Substitutions in a minibinder against a Penicillium DUF1857-domain-containing protein

The target was a DUF1857-domain-containing protein from Penicillium.

Target sequence: MSTTNNLAYTAPVNPSHTTPQITASQLWNGLLLKSRSAQTFVGGAILSTTVLDESVNEEGNLVINREVVFRASPEKPVAEKVTAYEPCRVEFEQPNGSLISNVISEGAEGELYLTYAFKWMHLDMSDPEEVKMALEKEKKMAREAVEGSLVAVRKLVEEGKL

Starting minibinder: SDLSDAELEEVGEDIYEMISVEMPYYGASGLTSEFREDVYKALNSEHGGKLSQESFDELYDEADSMFSN

All structures and binding effects were computed rather than measured, and may be mistaken.

Round 1. M18L and M23I in binder helix 1 were combined with D38S in helix 2. The starting design had no reliable placement on the target, so the original residues had no assignable contacts. Predicted affinity was essentially unchanged. The variant could not be placed reliably either, and the starting design remained the incumbent.

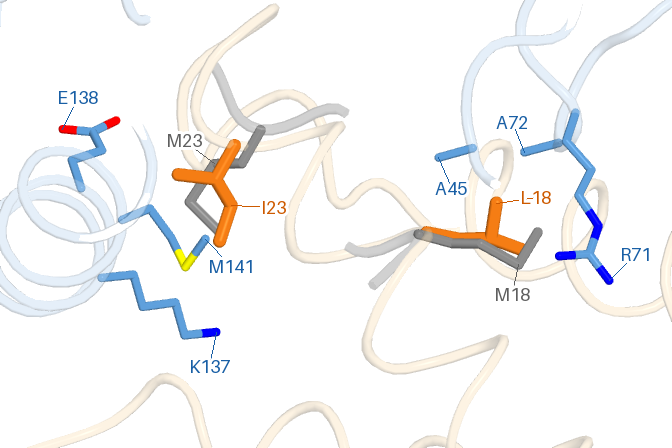
M23I and M18L near target A45, R71, E138 and M141, with old side chains in gray, new ones in orange and target residues in blue. Throughout, dashed lines are the polar contacts of just the one model drawn; only those that persist from model to model count as bonds in the text.

Round 2. V21A shortened a side chain in helix 1, and L43I altered the branching of one in helix 2; neither original residue had known target contacts. The pair made little difference to predicted affinity and was dropped. The binding mode remained unresolved, leaving no contacts to interpret.

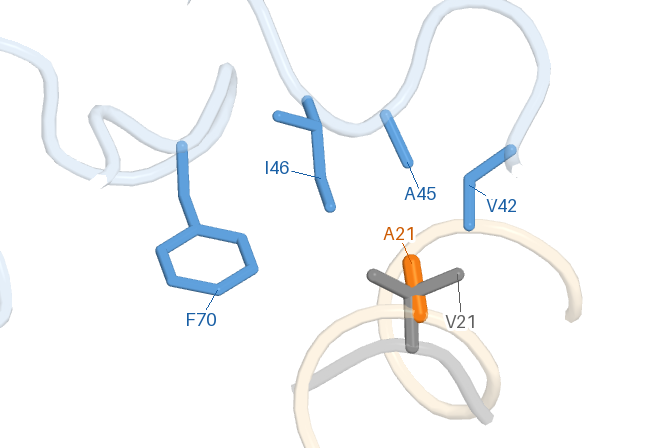
V21A with target V42, A45, I46 and F70.

Round 3. S20F added an aromatic ring to helix 1 and Y26N removed one, again at positions without assignable contacts. Predicted affinity was higher, and the variant became the incumbent. The binder now adopted a defined pose, with F20 against target helix residues E144 and A145, and N26 grazing target S73. The new ring may have supplied a nonpolar foothold, but its effect could not be separated from that of removing the tyrosine.

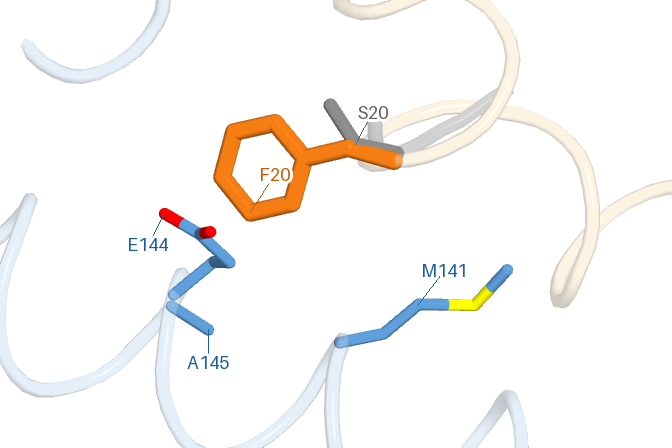
S20F with target M141, E144 and A145.

Round 4. F20N replaced the ring resting on target E144 and A145. E22Y, also in helix 1, replaced a glutamate that lay against target F70, R71 and A72 and hydrogen-bonded to the A72 backbone. Predicted affinity stayed about level, and the incumbent was retained. N20 kept only E144 and Y22 only F70. Binder Y25, A28 and S29 gained contacts with target I46, E138 and H122, respectively, while binder D14 and E17 lost their packing with target R71 and A45. These gains and losses may have cancelled out.

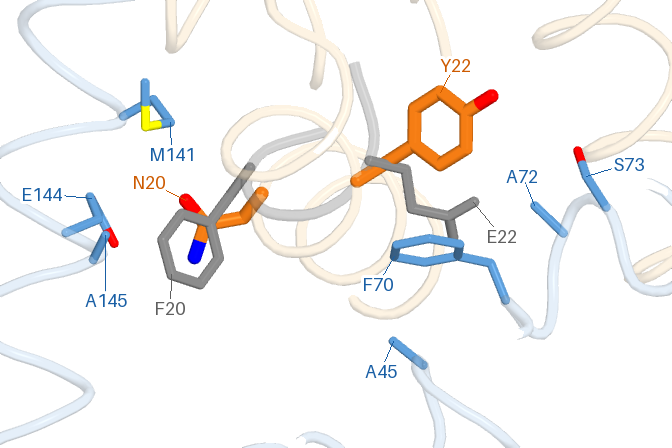
E22Y and F20N with target F70, A72, E144 and A145.

Round 5. M18R replaced a helix 1 methionine lying against target R71 and A72. It came with two loop substitutions, L31I and N69E, where the leucine had contacted target M133 and the asparagine had brushed target K140. The variant had lower predicted affinity and was set aside. The pose shifted: I31 met target A134 and K137, E69 made a backbone hydrogen bond to K140, and binder E17, F20 and V21 lost contacts with target A45, E144 and V42. R18 sat close to target R71, making repulsion between positive charges a plausible cause, though it was not tested alone.

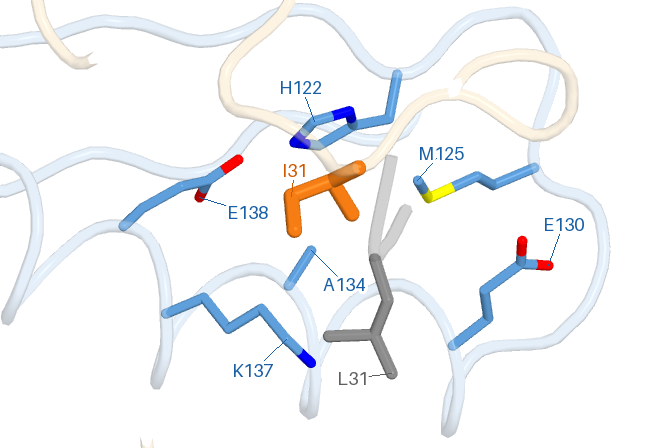
L31I with target A134, K137 and E138, the old binder superposed on the new pose.

Round 6. M23I and P24Y were made in helix 1, with S68N near the C terminus. M23 had contacted target M141, P24 had contacted target W120 and M141, and S68 had grazed target K137. Predicted affinity was much higher, and all three were carried into the new incumbent. Y24 lay among target I100, Y116, F118, M141 and A145, with a hydrogen bond to target K34 and a backbone hydrogen bond to W120. I23 met target E138 and M141, binder A28 also reached E138, and N68 stayed peripheral. Filling the hydrophobic pocket between the target's strands and helix was the likeliest explanation, although removing proline or introducing I23 may also have helped.

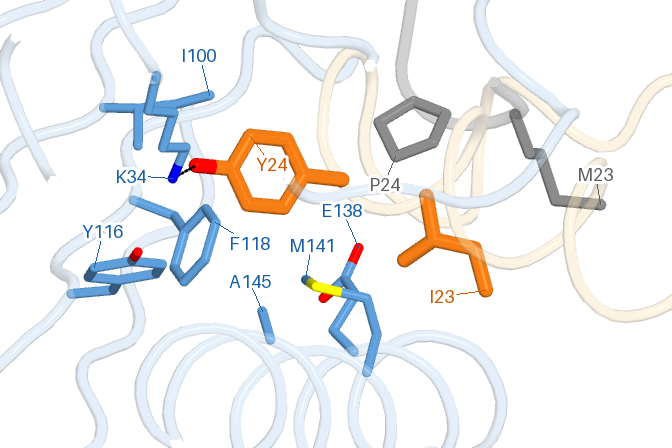
P24Y and M23I with target K34, I100, Y116, F118 and M141, the old binder superposed on the new pose.

Round 7. D64E and M66Q altered helix 3, where D64 formed a salt bridge with target K137 and M66 a backbone hydrogen bond to target K140. Much lower predicted affinity ruled out the pair. The variant had no dependable pose. The longer acid may have disturbed the salt bridge, or glutamine may have weakened the binder's own packing, but no contacts were available to distinguish these possibilities.

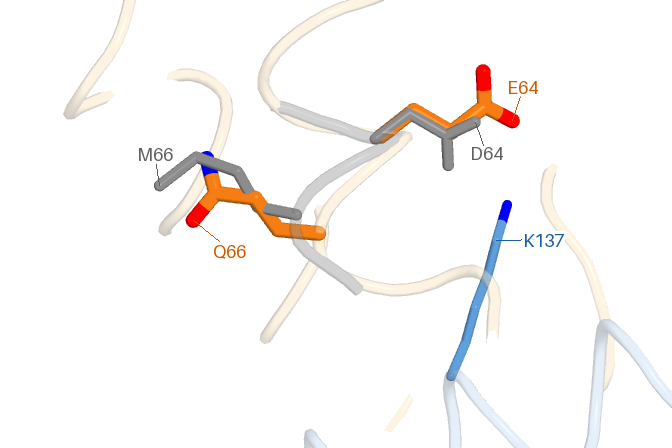
M66Q and D64E with target K137, the variant superposed on the earlier pose.

Round 8. Y16R replaced a helix 1 tyrosine hydrogen-bonded to target E144, and D38A a helix 2 aspartate at the fringe of target A72. No appreciable change in predicted affinity followed, and the incumbent stood. R16 formed a salt bridge with E144, while A38 remained marginal. One polar partner for that glutamate apparently served about as well as the other.

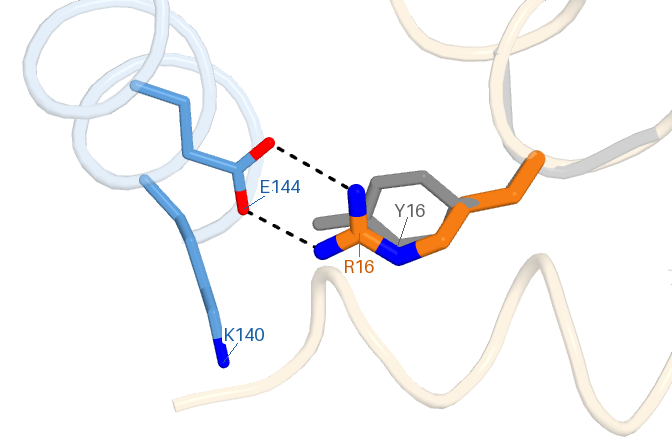
Y16R with target K140 and E144.

Round 9. M18F replaced the methionine lying across target A45, R71 and A72, while N68S restored serine at a position only lightly touching target E136 and K137. Predicted affinity was comparable to the incumbent's, and neither substitution was kept. F18 retained A45 and R71, and S68 made the same faint contacts as before. Position 18 thus seemed to accept another nonpolar side chain, and S68N had probably contributed little in round 6.

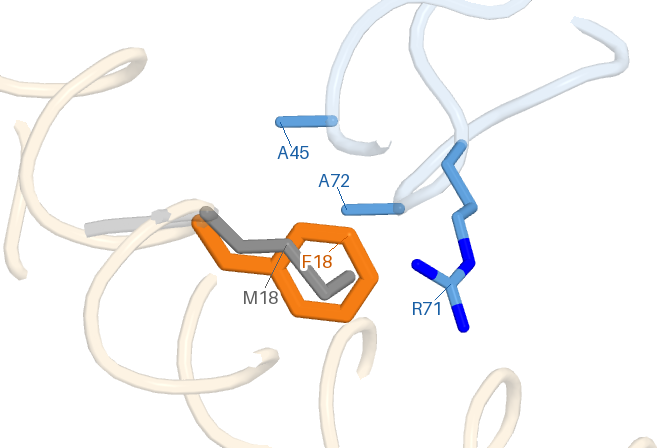
M18F with target A45, R71 and A72.

Round 10. Y24V, L31Y and F35V were introduced together. Y24 had occupied the target pocket, loop residue L31 had skimmed target K137, and F35 in helix 2 had rested on target A72. Predicted affinity came out lower, so the incumbent was kept. V24 still met target M141 and A145 but no longer reached I100, Y116 or F118, and both hydrogen bonds disappeared. V35 made no consistent target contact, whereas Y31 spread over target M133, A134 and K137. Vacating the pocket probably mattered, though the other two substitutions could have shared the cost.

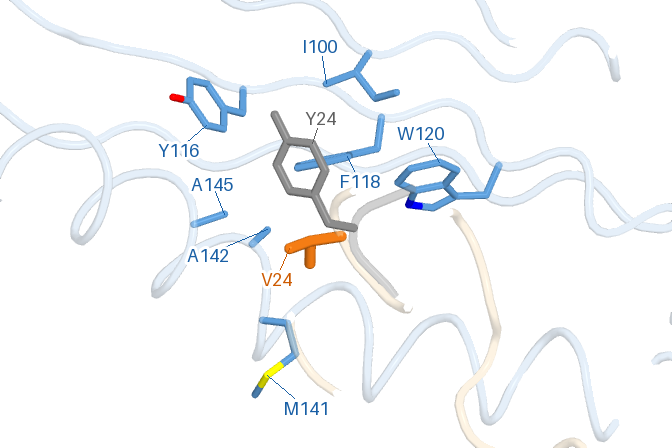
Y24V with target I100, Y116, F118, W120, M141 and A145.

Round 11. D14E lengthened a helix 1 aspartate that lay against target R71 in a salt bridge. I23V shortened the residue contacting target E138 and M141, and L31Y enlarged the one skimming target K137. This combination gave lower predicted affinity and was discarded. E14 kept the salt bridge without the packing, V23 kept both partners, and Y31 leaned on K137. Binder E17, however, lost its contacts with target V42 and A45 and its hydrogen bond to the target G43 backbone. A looser fit along that target loop may have been responsible, but could not be traced to one substitution.

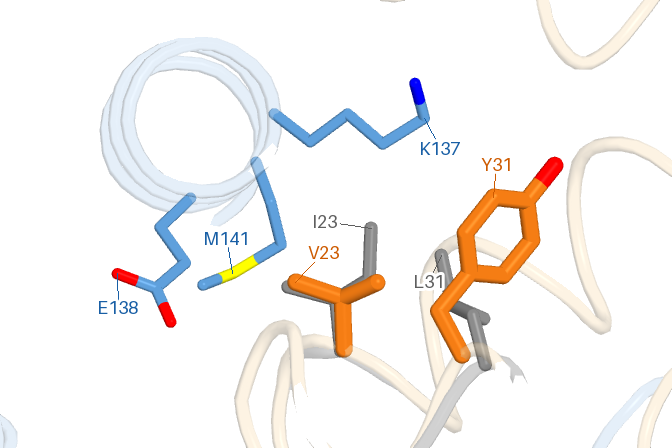
I23V and L31Y with target K137, E138 and M141.

Round 12. Y24F removed the hydroxyl from the pocket residue, which had hydrogen-bonded to target K34. Y25E replaced its neighbor, which contacted target I46, F70 and E80 and hydrogen-bonded to target R66. Predicted affinity held roughly steady, leaving the incumbent in place. F24 lost the K34 bond but preserved the pocket packing and the backbone bond to target W120, suggesting that the ring mattered more than the hydroxyl. E25 retained F70 and gained hydrogen bonds to target Q94, perhaps offsetting its proximity to the similarly charged E80.

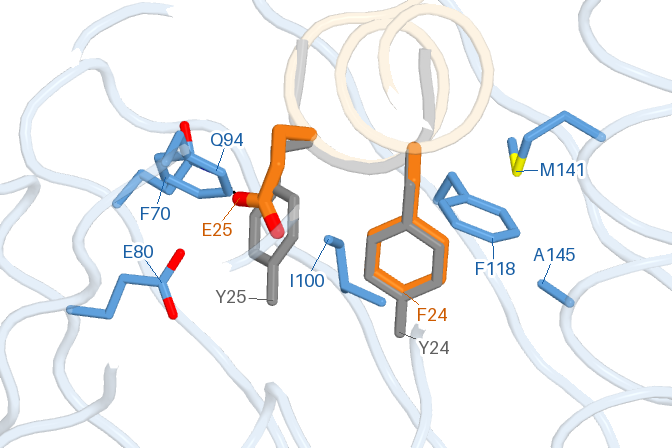
Y24F and Y25E with target F70, E80, Q94, I100 and F118.

Round 13. M18W replaced the methionine on target A45, R71 and A72, and V39D a helix 2 valine in slight contact with A72. Predicted affinity was far lower, and the variant was rejected. No reliable complex emerged. Tryptophan may have been too large where phenylalanine had been tolerated, or a charge at position 39 may have disrupted packing between the binder's helices.

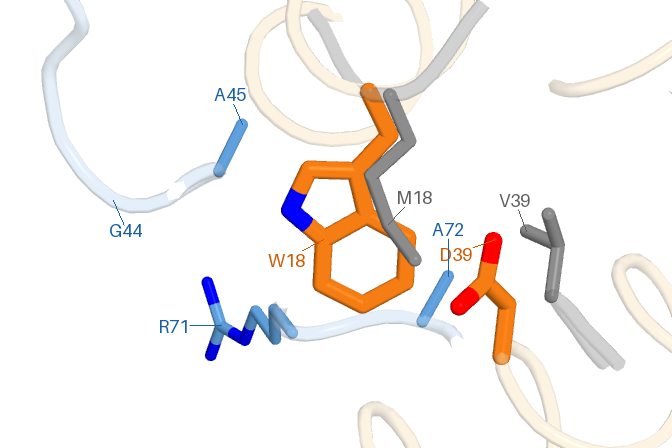
M18W and V39D with target G44, A45, R71 and A72.

Round 14. G27I added a side chain in the loop after helix 1, where glycine had grazed target W120 and E138, and D38F replaced the aspartate bordering target A72. The result was much lower predicted affinity, and neither substitution was carried forward. Without a credible pose, the cause remained speculative. The loop may have needed glycine's small size and backbone freedom, or position 38, which had accepted alanine, may not have accommodated a ring.

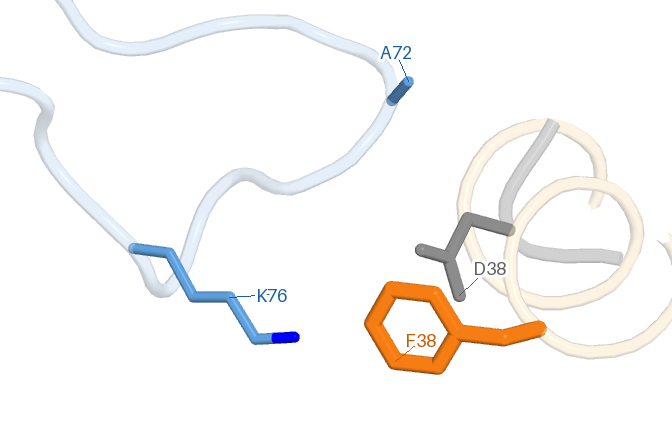
D38F with target A72 and K76, the variant superposed on the earlier pose.

Round 15. I23L altered the branching of the residue on target E138 and M141, while N69M replaced the terminal asparagine brushing target K140. Predicted affinity was far lower than that of the incumbent, which was retained. The variant could not be positioned with confidence, and the earlier contacts did not explain so large an effect.

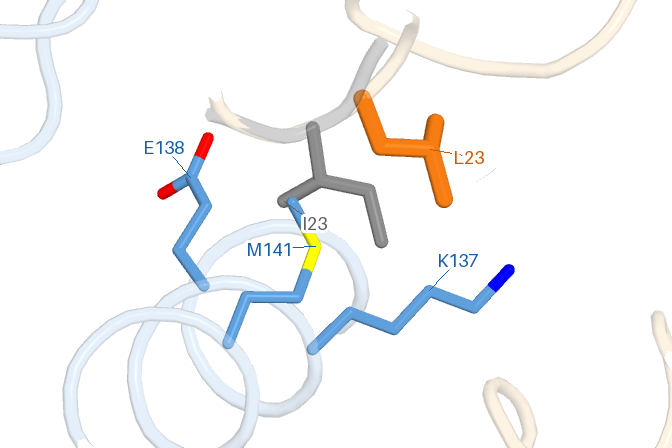
I23L with target K137, E138 and M141.

Round 16. D14A replaced the aspartate paired with target R71, and F20H the phenylalanine lying on target M141, E144 and A145. Together they gave much lower predicted affinity, and the incumbent stayed. No well-defined pose remained. Because polar asparagine had been tolerated at position 20 in round 4, albeit in a different background, loss of the salt bridge was a reasonable suspect; an effect specific to histidine was not excluded.

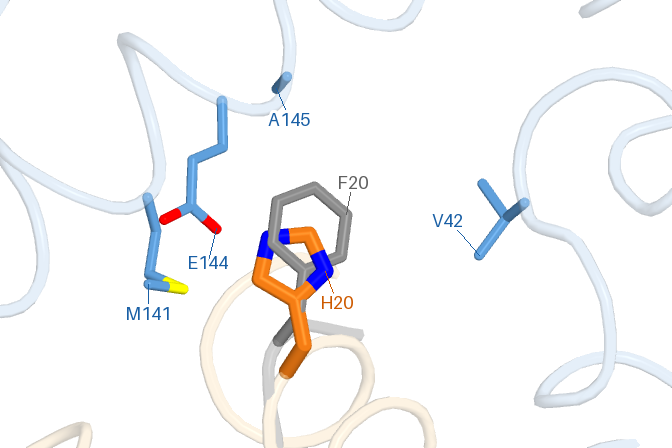
F20H with target V42, M141, E144 and A145.

The best design was that of round 6, carrying S20F, M23I, P24Y, Y26N and S68N. Its interface was modelled with confidence, and its predicted affinity was much higher than that of the starting design.

Final sequence: SDLSDAELEEVGEDIYEMIFVEIYYNGASGLTSEFREDVYKALNSEHGGKLSQESFDELYDEADSMFNN

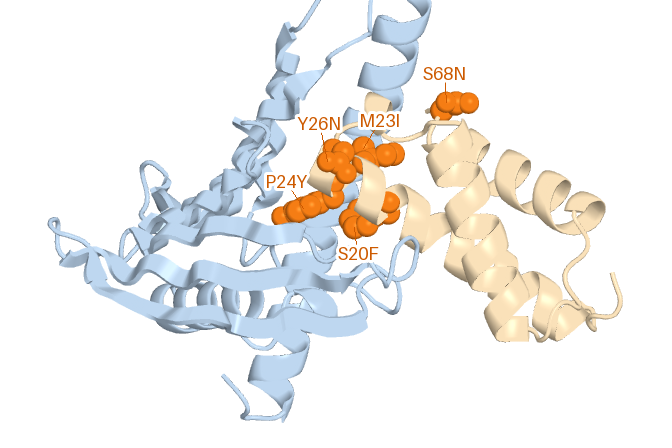
The final complex, with the target in pale blue, the binder in pale orange and side chains differing from the start as orange spheres.

Overall, the predictions favored an interface carried by binder helix 1, with tyrosine or phenylalanine at position 24 filling the pocket of target I100, Y116, F118, M141 and A145. Nonpolar residues flanked it: binder F20 and I23 covered the target helix around M141, while binder V21 and methionine or phenylalanine at position 18 faced the target surface around A45, F70 and R71. Position 25 accepted tyrosine or glutamate, each with its own hydrogen bonds.

At the rim, the favored design paired binder D14 and E46 with target R71, binder D64 with target K137, and binder E17 with the backbone of target G43 and G44. Tyrosine or arginine at position 16 suited target E144, and binder F35 and F67 added packing against target A72 and K137, respectively.

The predictions argued against a small residue at binder position 24, arginine or tryptophan at 18, and loss of the acid at 14. They also counselled caution in replacing binder I23, G27, L31, F35, V39, D64, M66 or N69, or placing histidine at 20 or a ring at 38. Each of these warnings rested on substitutions made in combination, so none established the cost of a single change.